Client: The target is a UxaA family hydrolase from Variovorax.

Target sequence: MKRSIRLAAEDNVAIAFEEIVPDDWVECASIALRASSLVPFGHKIALVDIPKGQPVFRYGVPIGFTLSDVPSGAHVHSHNLCTYFLDHQ

Starting minibinder: GDEELSEKIRKELKGFSRKELVEIIKKLKVEVPSSFSKNELIMVIASALASLIIKELFGGFPSQ

Here is the predicted structure of the unmutated complex.
């Protein structure tokens, strides 16, 4: 199984601790889930279904909100997450 | 965005010793396997610190 770590109990994403490819089984503590997309090392993977517009929690902090429905096991990144930290343009 | 923030933090953490990184992990109260490499420690710390920075910038000043 591929490894991931949830930084806080309230998080709905985990951090991938190896490259995850579609159909990999991913372990997060006592949870096992199936990846639906490629998740690079250090990126976020959804632990549960996250409906559009809902907050994404990492380390107990709402870091942003989803731009679309995100199924469990999907890569959570700039294509489906708008983070509250915005760089200048 | 979040990826750029995390990357900047990881770059700054590369200058810390393993002992310093372990001390930071303890302050963050994150459970990690004792077998984690320096790079794995850096990734945990950067992810947590990026969240804390977002919280400070977005959460406002009224909360303690």
């Amino acid at each position: 199984m591929k490894r991931s770590i949830r930084l806080a109990a309230e998080d709905n994403v985990a951090i991938a601790f190896e490259e995850i490819v579609p159909d990999d089984w991913v372990e997060c503590a006592s949870i096992a889930l199936r990846a639906s997309s490629l998740v690079p090392f250090g990126h976020k993977i959804a632990l549960v279904d996250i409906p559009k517009g809902q907050p994404v929690f990492r380390y107990g902090v709402p870091i942003g909100f989803t731009l679309s429905d995100v199924p469990s096991g999907a890569h959570v990144h700039s294509h489906n997450l708008c983070t509250y930290f915005l760089d200048h343009q | 965005g979040d990826e750029e923030l995390s990357e900047k933090i990881r770059k700054e953490l590369k200058g810390f010793s393993r002992k310093e990184l372990v001390e930071i992990i303890k302050k963050l109260k994150v459970e990690v396997p004792s077998s984690f490499s320096k790079n794995e420690l850096i990734m945990v710390i950067a992810s947590a610190l990026a969240s804390l920075i977002i919280k400070e910038l977005f959460g406002g000043f009224p909360s303690q």

Consultant: Every structure here is a prediction, and every binding outcome is inferred from those structures rather than measured.

Client: What do the binder swaps S47H and F61Y do?

Consultant: Together they are predicted to strengthen binding, so this variant becomes the template, the design that further swaps build on. Both sit in helix 3. H47 keeps serine's contact with target I15 and its backbone hydrogen bond to target R58. The larger ring also rests against R58 and adds hydrogen bonds to it and to the backbone of target G42. Position 61 has no steady contact either way, so histidine is the likelier contributor.

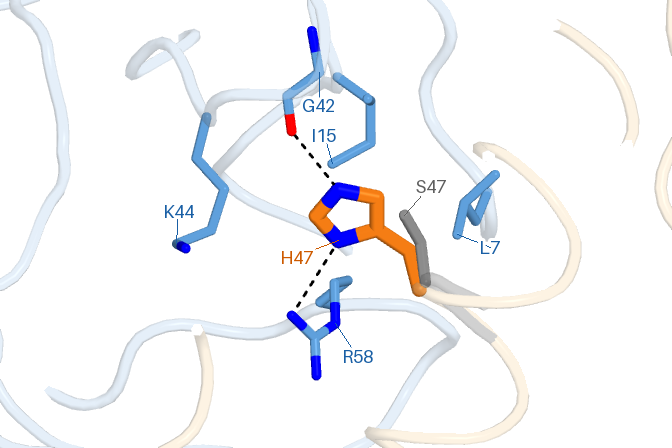
S47H beside target I15, G42 and R58, with the old side chain gray, the new one orange and target residues blue. Each close-up shows one of several predicted models, with close polar atoms joined by dashes; some don't hold up in repeat predictions, and the text doesn't count them.

Client: How about G1S and E3D, at the binder's N-terminus?

Consultant: Predicted binding strengthens, and both swaps join the template. S1 keeps glycine's backbone hydrogen bond to target D87. In helix 1, D3 retains the salt bridge with target K44 and adds a hydrogen bond to target H77, which the shorter acid may be better placed to make.

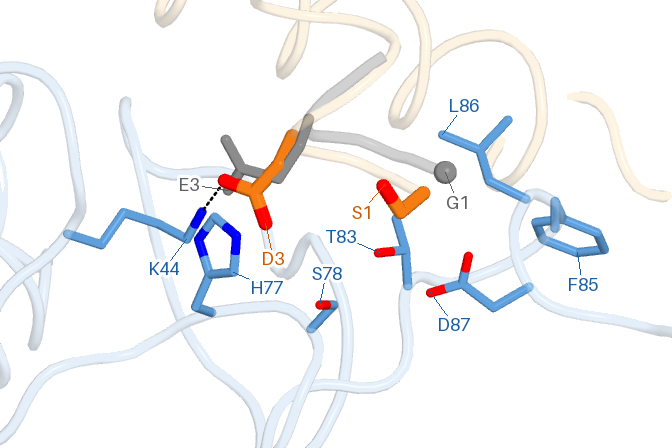
E3D and G1S with target K44, H77 and D87.

Client: What happens with H47W and I54L in helix 3?

Consultant: They are predicted to weaken binding greatly. W47 still touches target I15 and R58 but loses both hydrogen bonds to R58, perhaps because its bulk alters the fit. L54 stays against target I63 while trading T83 and L86 for F85. Binder D2 and D3 also lose their salt bridges to target K44.

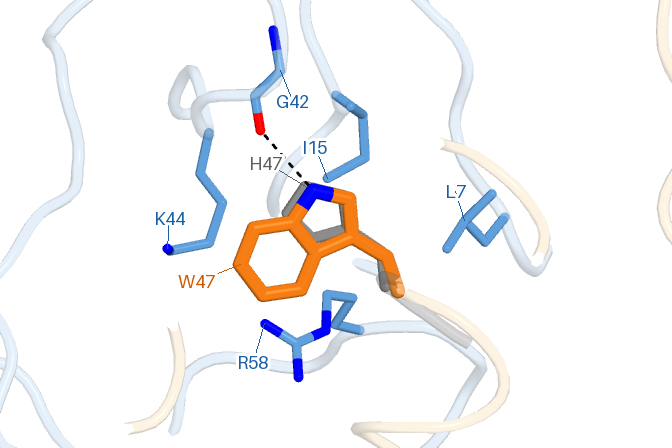
H47W with target I15, G42 and R58.

Client: And D3T with A48F?

Consultant: Binding is expected to weaken sharply, and the variant has no reliable placement on the target. Threonine removes the charge that pairs with target K44, while phenylalanine puts a large ring where helix 3 meets target Y59. Either could be responsible.

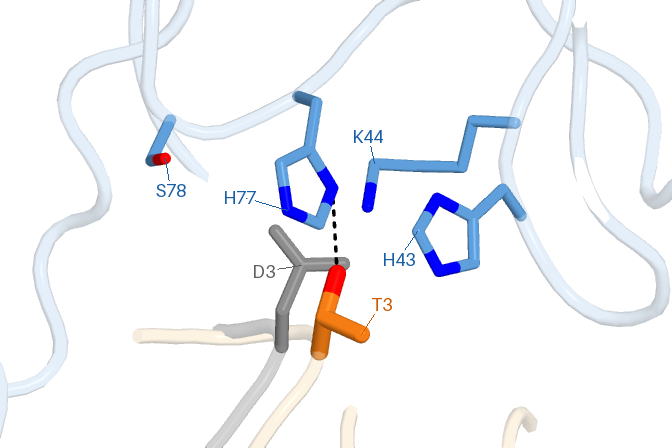
D3T with target H43, K44 and H77.

Client: What about S1V and S51T?

Consultant: This pair weakens predicted binding a great deal. In helix 3, S51 hydrogen bonds to both the side chain and the backbone of target R58. T51 loses the backbone bond despite touching more of the target, which suggests that branching fits poorly here. V1 also gives up the hydrogen bond to target D87 and leans on L86 instead.

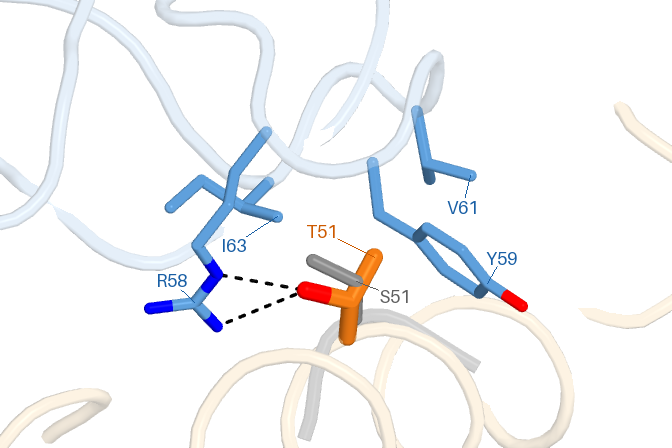
S51T with target R58, Y59, V61 and I63.

Client: Suppose the swaps are L5N and L52F.

Consultant: The prediction is much weaker binding. N5 in helix 1 still meets target L86, but offers a polar amide to a greasy side chain. In helix 3, F52 loses leucine's contact with target Y59 and finds no steady replacement.

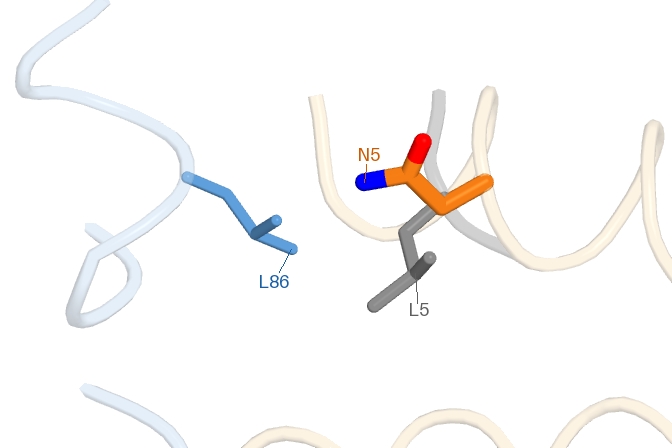
L5N beside target L86.

Client: How do F36Y and A48D fare?

Consultant: They are predicted to weaken binding severely, leaving no trustworthy bound arrangement. In the template, loop residue F36 lies against target I5 and F17, and A48 against target Y59. Both swaps add polarity to these contacts, and burying aspartate's charge could be especially costly.

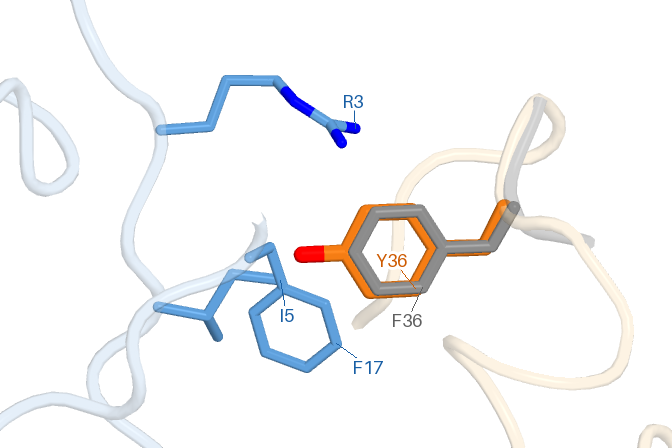
F36Y laid onto the template's pose, with target R3, I5 and F17.

Client: What comes of S6V and P62F?

Consultant: Modelled binding strengthens, and the template takes on both. V6 in helix 1 only grazes target R58, as serine does. F62 in helix 3 brushes target F85, where proline has no steady contact, while binder D3 loses its hydrogen bond to target H77. These small changes do not explain the gain.

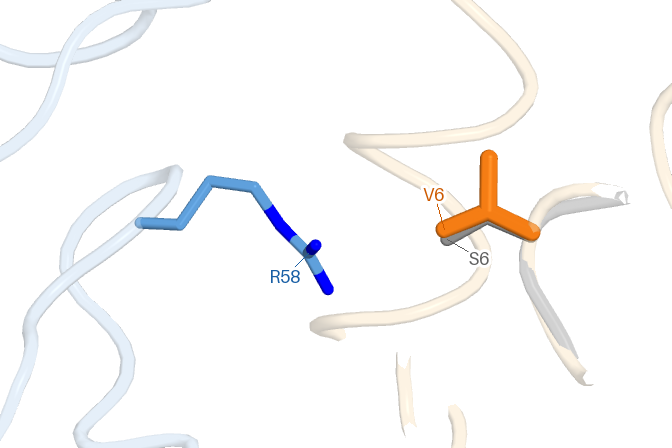
S6V beside target R58.

Client: And I45V with H47N, both in helix 3?

Consultant: That variant is predicted to weaken binding. Position 45 has no lasting target contact with either residue. N47 preserves the interactions with target I15 and R58 but loses the hydrogen bond to the backbone of G42. Histidine may suit this site because it bonds to both G42 and R58, which serine, tryptophan and asparagine do not.

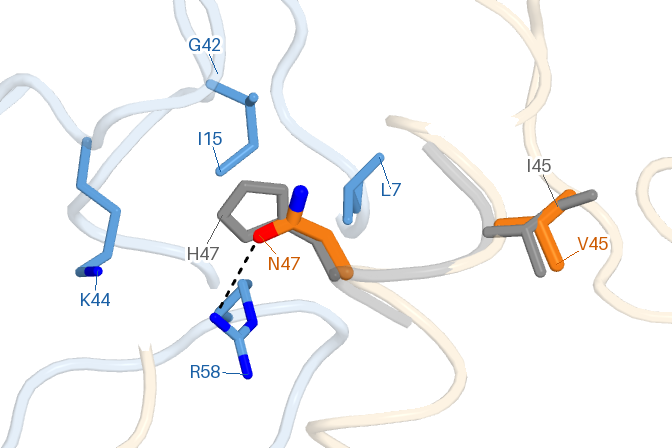
H47N and I45V with target I15, G42 and R58.

Client: What if D3E is paired with A48K?

Consultant: Expected binding weakens substantially. E3 keeps aspartate's contacts with target K44 and H77, so suspicion falls on lysine. K48 still touches target Y59 and reaches L7, but binder L28 and V30 no longer nestle against Y59. Together with the phenylalanine and aspartate variants, this suggests that position 48 has little spare room.

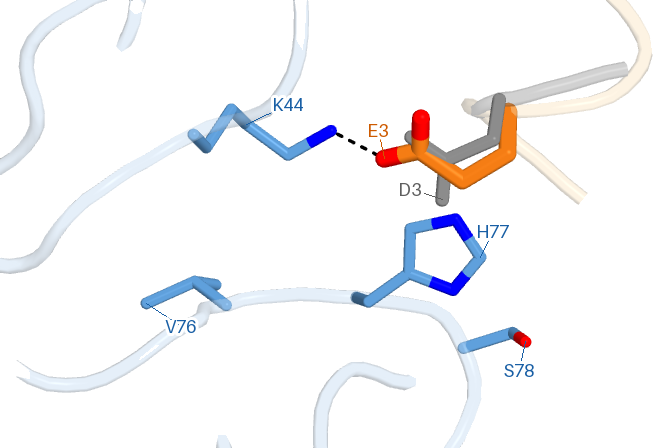
D3E with target K44, V76 and H77.

Client: How about L28Y and F36Y?

Consultant: These are predicted to weaken binding markedly. Y28 in helix 2 keeps the backbone hydrogen bond to target Y59 but loses leucine's snug contact with it. Y36 touches target I5 and F17 just as phenylalanine does, so the contacts reveal no cost for its hydroxyl, though one is possible.

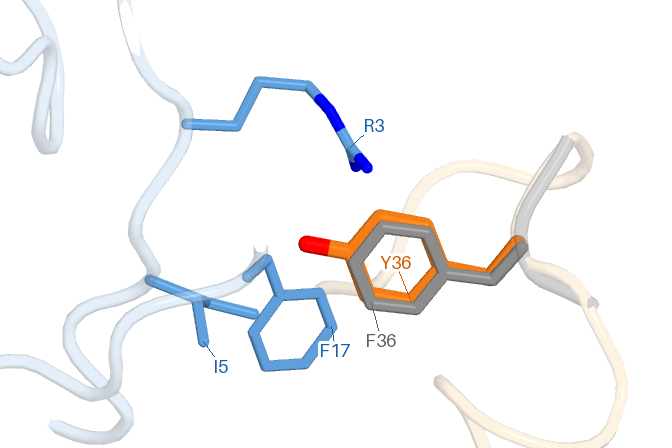
F36Y with target R3, I5 and F17.

Client: What do D3M and S51I do?

Consultant: They greatly weaken computed binding. M3 leaves target K44 and H77 for H43, giving up a salt bridge. I51 sits against target R58, Y59 and V61, but has no hydroxyl and loses both hydrogen bonds to R58. Nonpolar contact seems a poor substitute for these polar links.

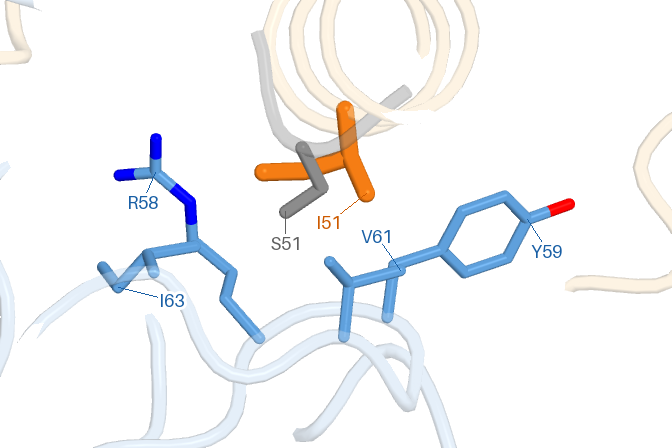
S51I with target R58, Y59 and V61.

Client: And E31D with E40Y?

Consultant: Far weaker binding is predicted, with no dependable pose to inspect. The template's loop residue E31 only skims target I5, whereas E40 in helix 3 forms a salt bridge with target R3 and lies against F17 and F41. Tyrosine cannot supply that charge, which is a plausible cause.

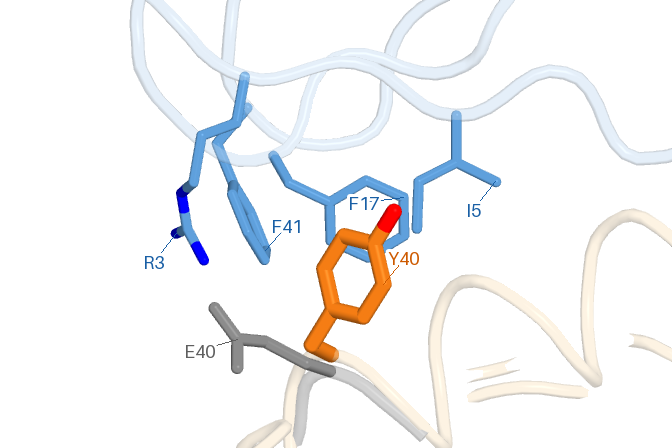
E40Y laid onto the template's pose, with target R3, F17 and F41.

Client: What happens with D2F and L28R?

Consultant: Binding is predicted to weaken steeply. D2 in helix 1 forms salt bridges with target K44 and R58, and phenylalanine touches both without balancing their charge. R28 keeps the backbone hydrogen bond to target Y59 but loses the packing. Binder H47 and S51 each lose a hydrogen bond to target R58 too, so D2 may help position that arginine.

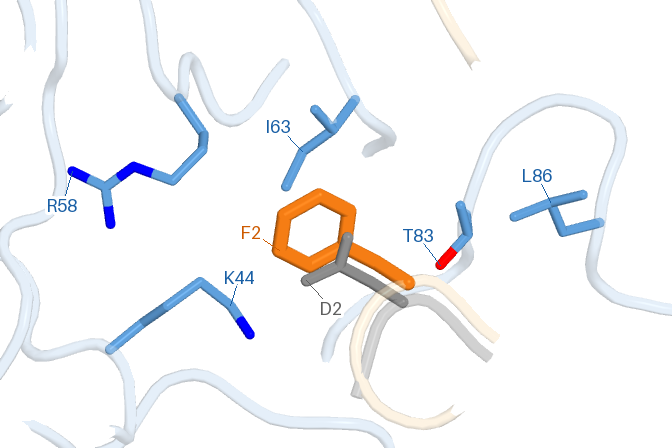
D2F with target K44, R58, I63 and T83.

Client: What about E40I and L52A?

Consultant: Here modelled binding weakens considerably. I40 maintains contact with target F17 and F41 but cannot pair with R3. A52 loses contact with target Y59, probably because it is too short to reach.

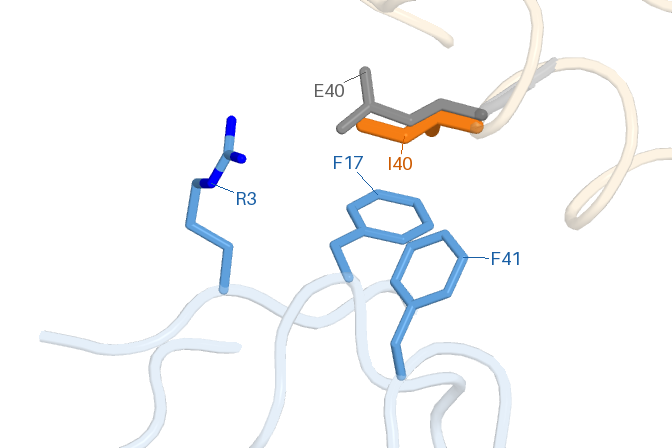
E40I with target R3, F17 and F41.

Client: How does E40A do alongside F58Y?

Consultant: The combination is expected to weaken binding greatly. A40 loses target R3 and F41, keeping only F17. In helix 3, Y58 retains contact with target F85, adds Y84 and hydrogen bonds to the backbones of both. Any benefit from those bonds appears outweighed by the losses.

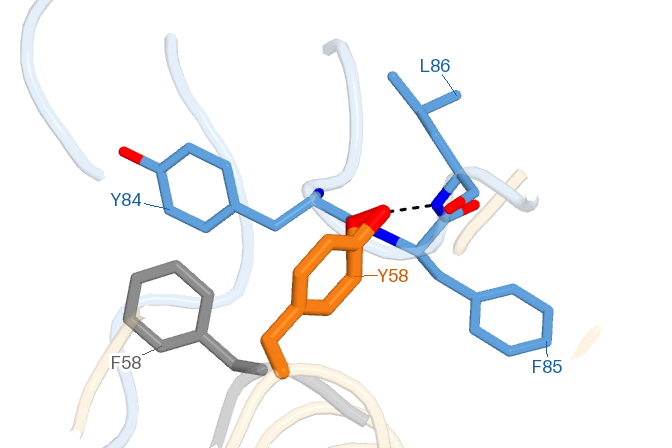
F58Y with target Y84, F85 and L86.

Client: And E40K with K55R?

Consultant: Predicted binding weakens drastically, and no convincing complex emerges. K40 would bring a positive charge toward target R3, replacing attraction with likely repulsion. K55R conserves the charge of a helix 3 residue that touches target V61, so it looks milder, though its effect is not isolated.

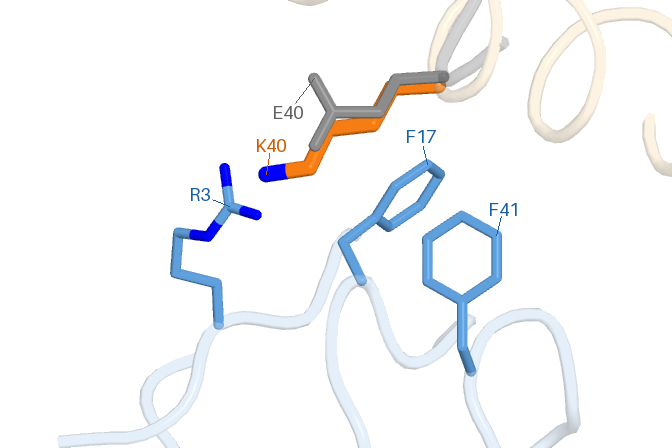
E40K laid onto the template's pose, with target R3, F17 and F41.

Client: Which design comes out best overall?

Consultant: It is the template carrying G1S, E3D, S6V, S47H, F61Y and P62F, which together are predicted to strengthen binding greatly over the start. Its interface is confidently modelled, and binder Y61 now rests on target F85.

Final sequence: SDDELVEKIRKELKGFSRKELVEIIKKLKVEVPSSFSKNELIMVIAHALASLIIKELFGGYFSQ

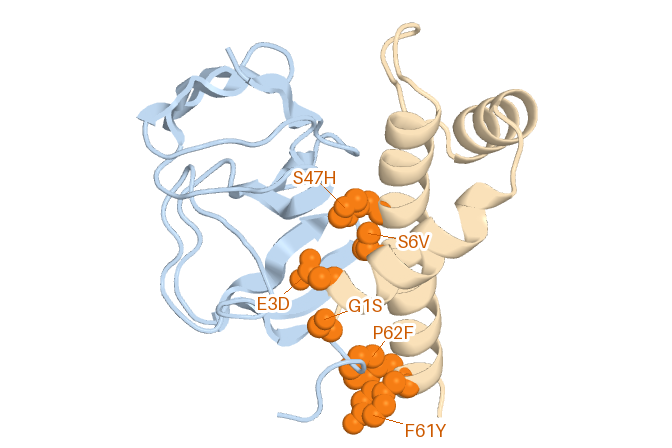
The final complex, with the target pale blue, the binder pale orange and side chains that differ from the start as orange spheres.

Client: So what does this target want from a binder?

Consultant: The swaps come in pairs, so single-position preferences are inferences. The predictions favor acids facing the target's positive residues: binder D2 with target K44 and R58, D3 with K44, and E40 with R3. Around target R58 they favor well-fitted hydrogen bonding, from a small serine at binder position 51 and a histidine at 47 that also reaches target G42.

They also favor nonpolar side chains of matching size. Binder L28, V30, A48 and L52 gather around target Y59, binder F36, M43 and V44 cover target F17, and binder L5, I54, F58 and Y61 meet the target stretch from T83 to L86. They disfavor removing or reversing those acidic charges, enlarging A48, branching at 51, and replacing leucine at 28 or 52 with side chains that no longer fit against target Y59.